# Nanobody variants against a YdhG-like domain-containing protein

The target is a YdhG-like domain-containing protein from Actinomycetota.

Target sequence: MGTIDDYLDRLGPEQRAPLQRVVDVARRIAPDAEEGTSYGMPALRLGGRPLIGITASAQHLSVFPFSPAVVEAVAPDLPGFSLSKGTIRFTAEQPVPDAVVERLVTLRRAELEG

Starting nanobody, numbered sequentially rather than by an antibody scheme: EVQLVESGGGVVQPGRSLRLSCAASGFNLGDSAMHWVRQAPGKGLEWIGNIYLLGATKYNPSLKSLVTISRDDSTNTLYLQMNSLRAEDTAIYYCARQNGFYDDVPDPLLQLDYWGKGTLVTVSS

Predicted starting complex, target first:
């Protein structure tokens, strides 16, 4: 798979826009992060480690903070979302709020720098 | 309830090919990284390879030329194609689900949370 920008360019606008929004927030929090691939998916990476990843499927969108602790920390702010270890699933109709994206990226960055 | 059921094992002659299936229920295969692992009689677990959410695959270097992992999302079924089978390929073959995507795990087999019961492949003339 290619970089985040290449991946997003292959999506239809309904999937691209909500994922682009997540990426834009993440880049604002971590402007020094680089695009790459982690676990076979497009990801922003910081210091050679994955910061946040994204995917789209026919059923939903996903953002990956690559940390069970980060998902657990933001879970109270995501009632009704489908969560698993290191994965937050959402849709264009129910996006992850920008404030929650800011928080999960901030927490993940702190893990990578601590 | 998450379940993984392997099938397609049996007795095959050396040099032949075999395709194993892993039927998944209780989750969508496209939401997880999926792995094949085998255990020969009297041996430890040997990782064969995986397939990630977007279809990228990674293989044990010693088996890379002999195996192919694929997935059919419409039937929620994972496959392992094995070619040019040898007597040392006799093993119980398991499919397993990776529990999330996170770093700091020293052994990738430790990330696997659900395993099928396995299917026996015996390579014998």
């Amino acid at each position: 798979m290619g970089t985040i920008d290449d991946y997003l360019d292959r999506l239809g606008p309904e999937q691209r826009a909500p994922l682009q929004r997540v990426v834009d927030v993440a880049r604002r929090i971590a402007p020094d992060a680089e695009e790459g691939t982690s676990y076979g998916m497009p990801a922003l990476r910081l210091g050679g480690r994955p910061l946040i990843g994204i995917t789209a499927s026919a059923q939903h969108l996903s953002v990956f903070p690559f940390s069970p602790a980060v998902v657990e920390a933001v879970a109270p702010d995501l009632p009704g979302f489908s969560l698993s270890k290191g994965t937050i699933r959402f849709t264009a109709e129910q996006p992850v709020p920008d404030a929650v994206v800011e928080r999960l990226v901030t927490l993940r960055r702190a893990e990578l720098e601590g | 309830e998450v379940q993984l059921v392997e099938s397609g094992g049996g007795v095959v002659q050396p040099g032949r090919s075999l395709r194993l299936s892993c039927a998944a229920s209780g989750f969508n295969l496209g939401d997880s990284a999926m792995h094949w692992v085998r255990q020969a009689p009297g041996k430890g677990l040997e990782w064969i390879g995986n397939i990630y959410l977007l279809g990228a695959t990674k293989y044990n270097p010693s088996l890379k030329s002999l195996v192919t992992i694929s997935r059919d999302d419409s039937t929620n079924t994972l496959y392992l194609q094995m070619n040019s089978l040898r007597a040392e390929d006799t093993a119980i073959y398991y499919c397993a689900r990776q529990n999330g995507f996170y770093d700091d795990v020293p052994d990738p087999l430790l990330q696997l949370d659900y395993w099928g019961k396995g299917t026996l492949v015996t390579v014998s003339s």

All structures and outcomes here are computed predictions, not laboratory measurements.

## The binding loops and the target's arginines

Problem: Assume D31Q is introduced into the starting binder's CDR1. Is binding predicted to drop?

Solution: Yes, it is predicted to drop sharply. Binder D31 hydrogen-bonds to target H60, whereas the glutamine variant cannot be placed reliably on the target. A short, charged side chain may suit this histidine better than a longer, neutral one. The starting design remains the current lead.

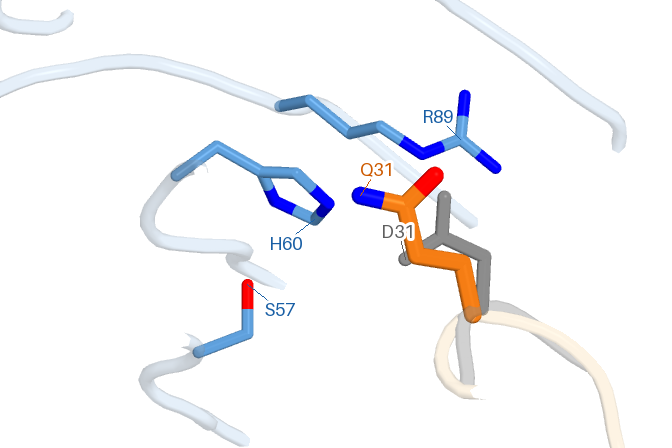
D31Q overlaid on the earlier design's pose, with the old side chain gray, the new one orange and target S57, H60 and R89 blue. Dashes in these pictures mark polar contacts in a single prediction; some don't hold up in repeat predictions, and the text doesn't count them.

Problem: Do Y52I in CDR2 and D104E in CDR3 confer improved recognition of the target?

Solution: No, predicted recognition is far worse. In the current lead, Y52 rests against target Y39 and G40, and D104 forms a salt bridge with target R49. The variant has no dependable bound structure, and either mutation could be responsible.

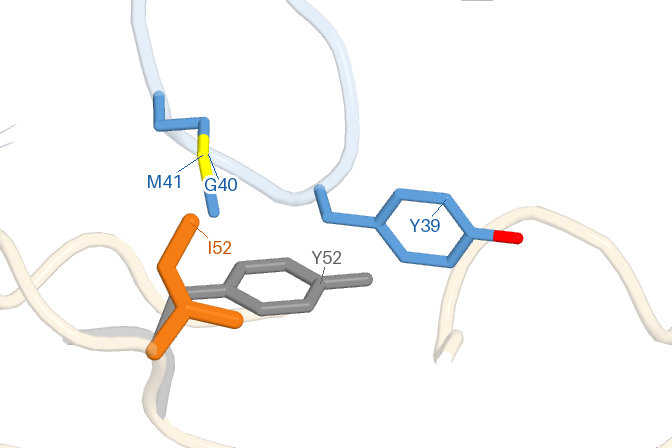
Y52I overlaid on the earlier pose, near target Y39, G40 and M41.

Problem: Could you check whether D103E in CDR3 gives the target a stronger partner?

Solution: Yes, it gives a stronger predicted partner. Glutamate keeps the aspartate's salt bridges to target R49 and R108 and adds packing against R49 and P50, probably through its extra methylene. Although binder D104 loses its bridge to target R49, this variant becomes the current lead.

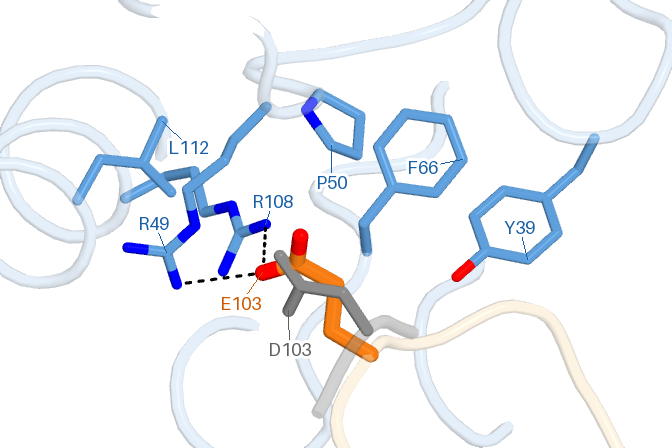
D103E beside target R49, P50 and R108.

Problem: Suppose Y52D and N99T are introduced together. Is binding predicted to drop?

Solution: Yes, a steep drop is predicted. Beforehand, binder Y52 lies against target Y39 and G40, while N99 in CDR3 only grazes target K85. Afterward, the binder's placement is uncertain. Trading an aromatic ring for a small acid could cost packing, but the mutations are not tested separately.

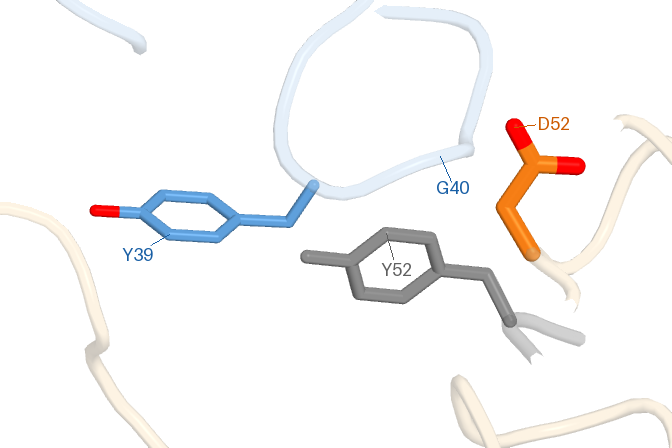
Y52D beside target Y39 and G40.

Problem: Do Y102G and E103D in CDR3 improve recognition of the target?

Solution: No, modelled recognition worsens greatly, and no reliable complex emerges. In the current lead, Y102 contacts target F66, P68 and K85, while E103 bridges target R49 and R108. Glycine removes the ring and may loosen the loop, and aspartate shortens the acid, so both could contribute.

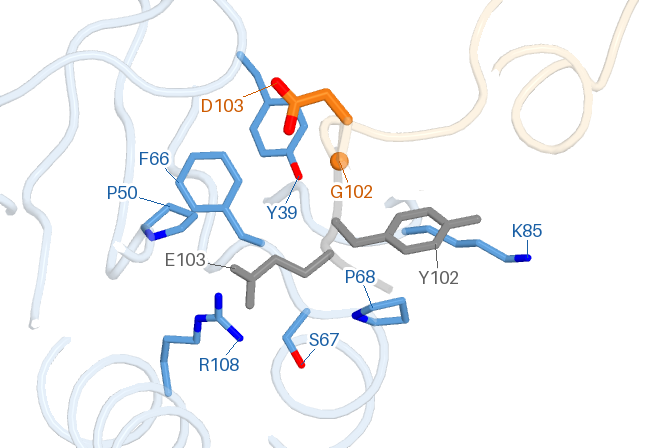
Y102G and E103D overlaid on the earlier pose, near target P50, F66, P68, K85 and R108.

Problem: Would E103Q give the target a stronger partner than the current lead?

Solution: No, a weaker one is predicted. Glutamine still packs against target R49 and P50, and it hydrogen-bonds to R108 and, backbone to backbone, to F66. However, the salt bridges disappear, and binder Y102 loses contact with target F66. Since glutamine is about the size of glutamate, charge is the likely difference.

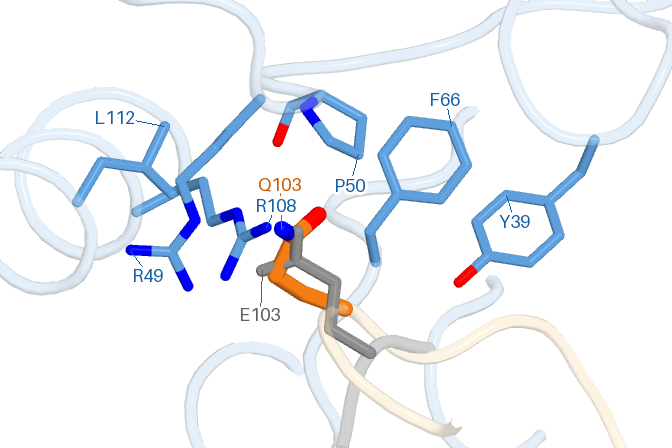
E103Q among target R49, P50, F66 and R108.

## The target's aromatic patch and its surroundings

Problem: Assume F101R is introduced into CDR3. Is binding expected to fall?

Solution: Yes, it is expected to fall a long way. Binder F101 sits against target Y39, M41, F64 and F66, with a backbone hydrogen bond to K85. The arginine variant finds no convincing placement, plausibly because this largely nonpolar patch cannot compensate for burying a charge.

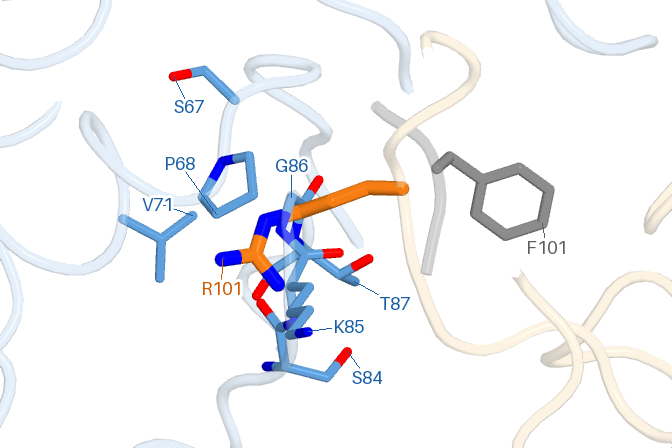
F101R overlaid on the earlier pose, near target S67, P68, K85 and T87.

Problem: Does F101M confer improved recognition of the target?

Solution: Yes, predicted recognition improves greatly. Methionine retains the packing against target Y39, F64 and F66 and the backbone bond to K85, though not the contact with M41. A backbone hydrogen bond to target Y39 passes from binder Y102 to D104, while binder Y52 and L54 lose touch with target G40 and Y7, respectively.

These contacts do not readily explain so large a gain, but a flexible chain may fit the patch better than a rigid ring. The current lead now carries F101M and D103E.

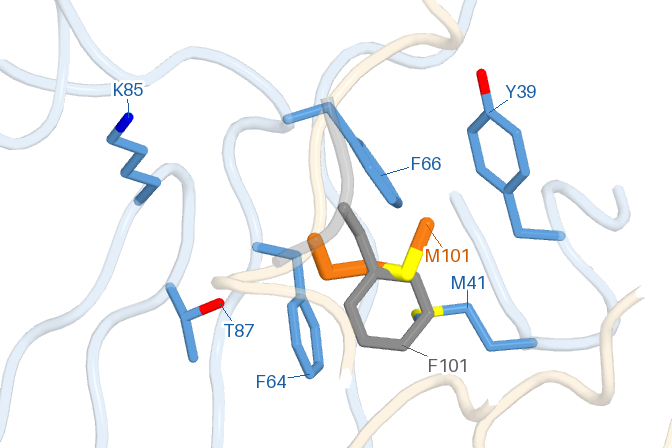
F101M among target Y39, M41, F64, F66 and K85.

Problem: Could you check whether N28T in CDR1 makes a stronger partner?

Solution: No, it makes a roughly equivalent one in the prediction. Binder N28 hydrogen-bonds to target Q59, while threonine makes no lasting contact, suggesting that this bond contributes little. The mutation is not kept.

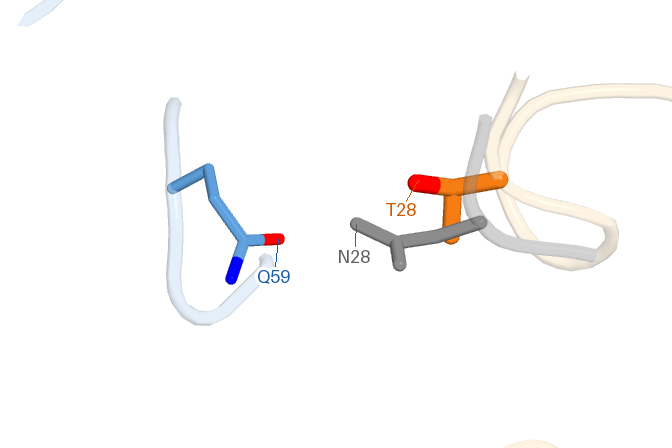
N28T beside target Q59.

Problem: If E103Y is introduced, is binding predicted to drop?

Solution: Yes, the predicted drop is large. Binder E103 bridges target R49 and R108, touches P50 and bonds to the backbone of F66. Tyrosine merely packs against target Y39. Binder M101 also loses target Y39 and F66, and binder Y102 loses F66, so the bulky ring seems to disturb its neighbors too.

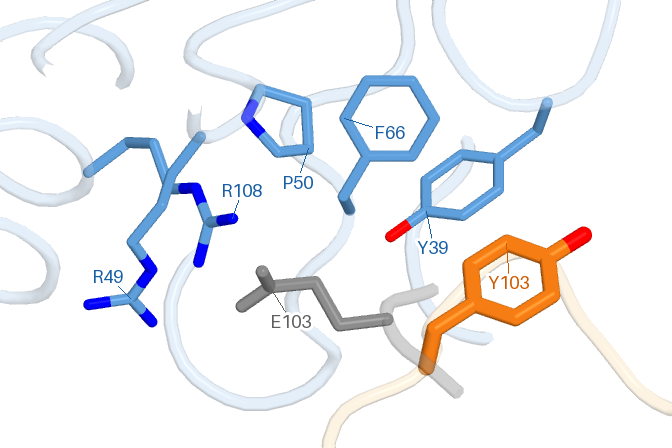
E103Y near target Y39, R49, P50, F66 and R108.

Problem: Does Y52M in CDR2 improve recognition?

Solution: No, computed recognition worsens. Methionine touches target Y39 as tyrosine does. Binder L54 and M101 regain target Y7 and M41, respectively, but binder D104 loses its backbone bond to target Y39. The contacts give no clear explanation, although a flat ring may lie better against the target's tyrosine.

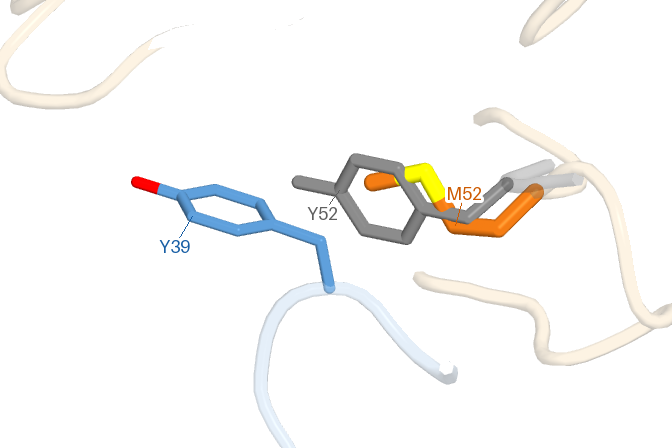
Y52M beside target Y39.

## Charged and nonpolar contacts across the loops

Problem: Would N99D together with E103D give the target a stronger partner than the current lead?

Solution: Yes, a stronger one is predicted. Binder D99 keeps the asparagine's packing against target K85 and adds a salt bridge to it. Binder D103 preserves the glutamate's links to target R49, R108, P50 and F66, and now also packs against and hydrogen-bonds to Y39. Binder L54 and M101 recover target Y7 and M41, respectively, while binder D104 gives up its backbone bond to target Y39.

The new charge pair is a plausible contributor, but neither mutation can be credited alone. Both join M101 in the current lead.

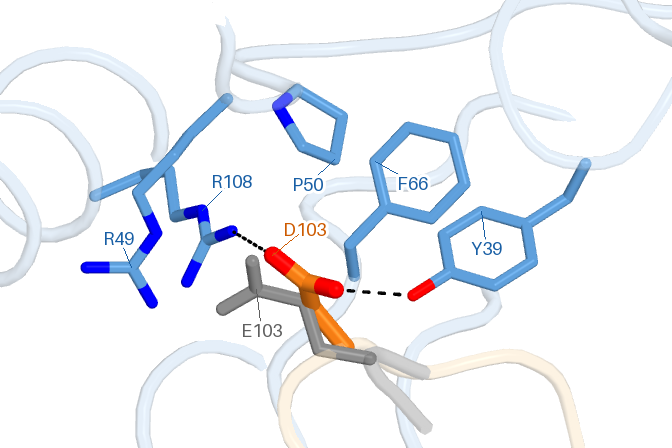
E103D among target Y39, R49, P50, F66 and R108.

Problem: Assume D31F and M101F are introduced. Is binding predicted to weaken?

Solution: Yes, it is predicted to weaken greatly. Binder F31 exchanges the hydrogen bond to target H60 for packing against S57, Q59 and H60. Binder F101 covers the same patch as methionine but lacks the backbone bond to target K85. Binder D103 loses its links to target Y39 and F66, although binder Y102 gains a backbone bond to that tyrosine. This variant alone cannot apportion the loss.

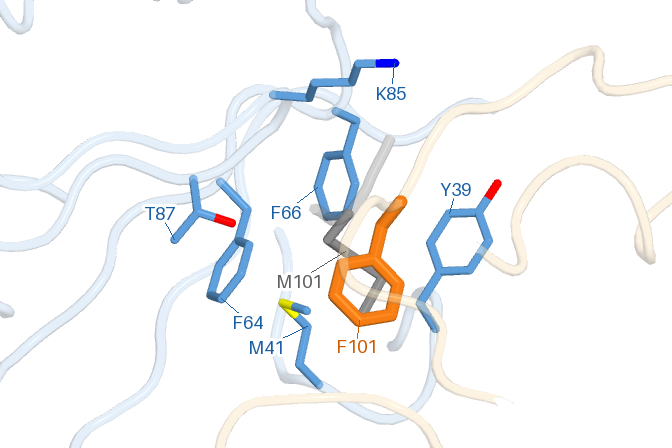
M101F, one mutation of the pair, near target Y39, M41, F64, F66 and K85.

Problem: Does M101F by itself confer improved recognition?

Solution: No, predicted recognition is much worse, even with binder D31 intact. Both side chains contact target Y39, M41, F64 and F66, and the backbone bond to K85 persists. Target Y39 loses its hydrogen bond with binder D103 and gains one with the backbone of binder Y102. With such similar contacts, the preference for methionine probably reflects shape.

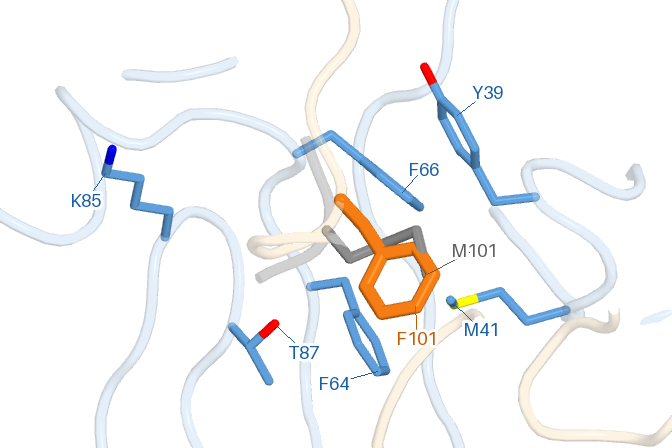
M101F among target Y39, M41, F64, F66 and K85.

Problem: Could you check whether L54F in CDR2 gives the target a stronger partner?

Solution: No, it gives a far weaker predicted partner. Phenylalanine keeps the leucine's contacts with target Y7, M41 and T55 and also reaches P42. Meanwhile, binder D103 loses its hydrogen bond to target Y39 and its packing against P50. The larger ring may shift the binder enough to unsettle CDR3.

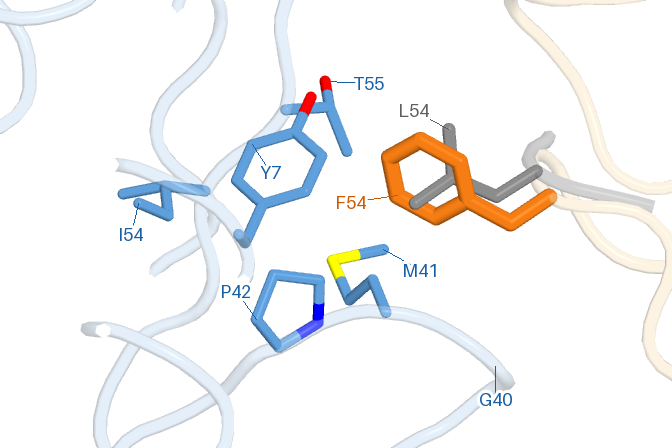
L54F beside target Y7, M41, P42 and T55.

## Along CDR3

Problem: Suppose Q111Y is introduced. Is binding expected to drop?

Solution: Yes, it is expected to drop. Neither glutamine nor tyrosine at this binder position touches the target consistently, so the contacts do not explain the result. An indirect effect on loop shape is possible.

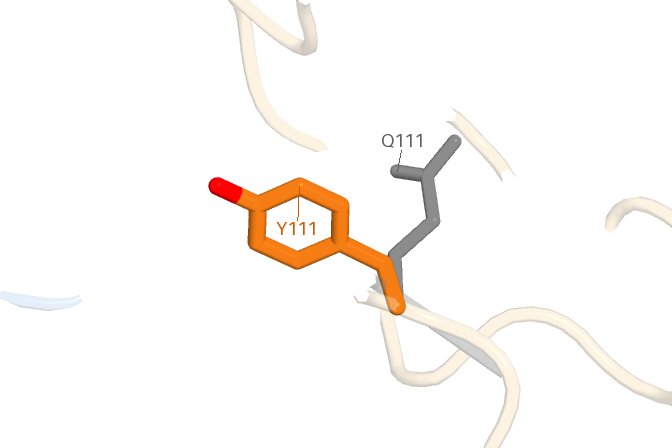
Q111Y, with no target residue close enough to be drawn.

Problem: Does D103M improve recognition of the target?

Solution: No, modelled recognition worsens. Methionine lies against target R49 and P50 and keeps the backbone bond to F66, but forfeits the aspartate's salt bridges and its contacts with target Y39. Binder M101 also loses target M41. Nonpolar packing apparently cannot replace charge pairing here.

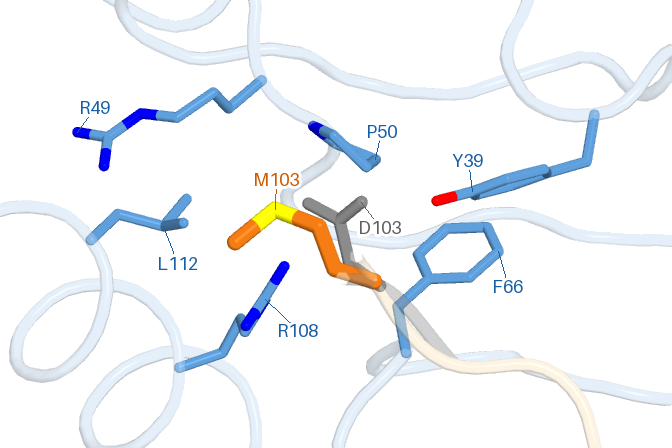
D103M near target Y39, R49, P50, F66 and R108.

Problem: Would Y102K make a stronger partner than the current lead?

Solution: No, a much weaker one is predicted. Binder Y102 spans target F66, P68 and K85, whereas lysine touches only P68. Binder D103 also stops packing against target Y39. Losing the ring's broad surface probably hurts, and a positive charge near target K85 may add repulsion.

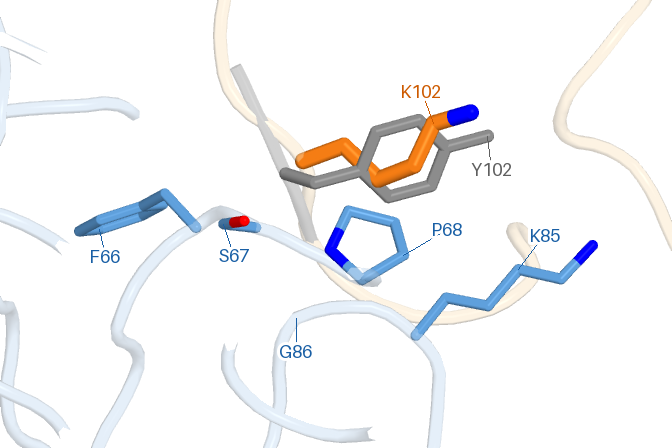
Y102K beside target F66, P68 and K85.

Problem: Assume D103W is introduced. Is binding predicted to drop?

Solution: Yes, it is predicted to drop sharply. Tryptophan packs against target Y39, R49 and P50 and retains the backbone bond to F66. Gone are the salt bridges to target R49 and R108 and the hydrogen bond to Y39. As with tyrosine here, bulk seems to compound the loss of charge.

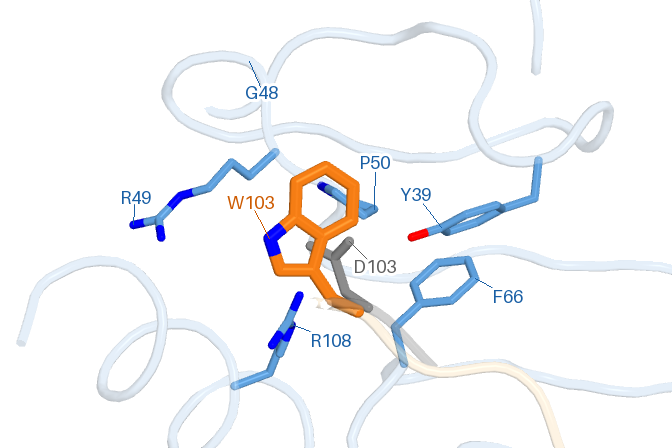
D103W among target Y39, R49, P50, F66 and R108.

## The whole interface

The best design overall differs from the start by N99D and F101M, with aspartate again at position 103. Its modelled interface is confident, and its predicted binding is far better than that of the start.

Final sequence: EVQLVESGGGVVQPGRSLRLSCAASGFNLGDSAMHWVRQAPGKGLEWIGNIYLLGATKYNPSLKSLVTISRDDSTNTLYLQMNSLRAEDTAIYYCARQDGMYDDVPDPLLQLDYWGKGTLVTVSS

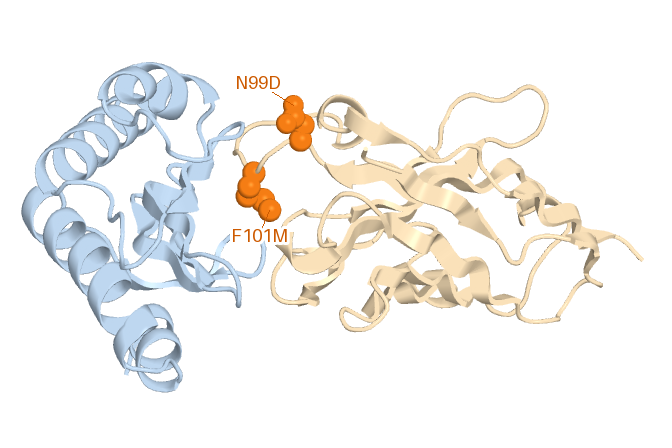
The final complex, with the target pale blue, the binder pale orange and the side chains changed by N99D and F101M as orange spheres.

The predictions favor a binder that combines closely fitted nonpolar packing with acids facing the target's basic residues. Binder position 101 does best with methionine against target Y39, M41, F64 and F66. Position 103 needs an acid for target R49 and R108: glutamate is preferred in the starting background, while aspartate appears in the best design. There, binder D99 also pairs with target K85, and binder D104 with target R49.

Around these, the predictions favor keeping binder Y102 against target F66, P68 and K85, binder Y52 against target Y39 and G40, and binder L54 against target Y7, M41 and T55. Binder D31 supplies a hydrogen bond to target H60, and binder L53, which is never varied, rests on target F64.

The changes to avoid in the binder are neutral residues at 103, especially aromatic ones, phenylalanine or arginine at 101, a bulky ring at 54, and loss of D31 or the tyrosines at 52 and 102. Matching charge and shape appears to matter more than touching additional target residues.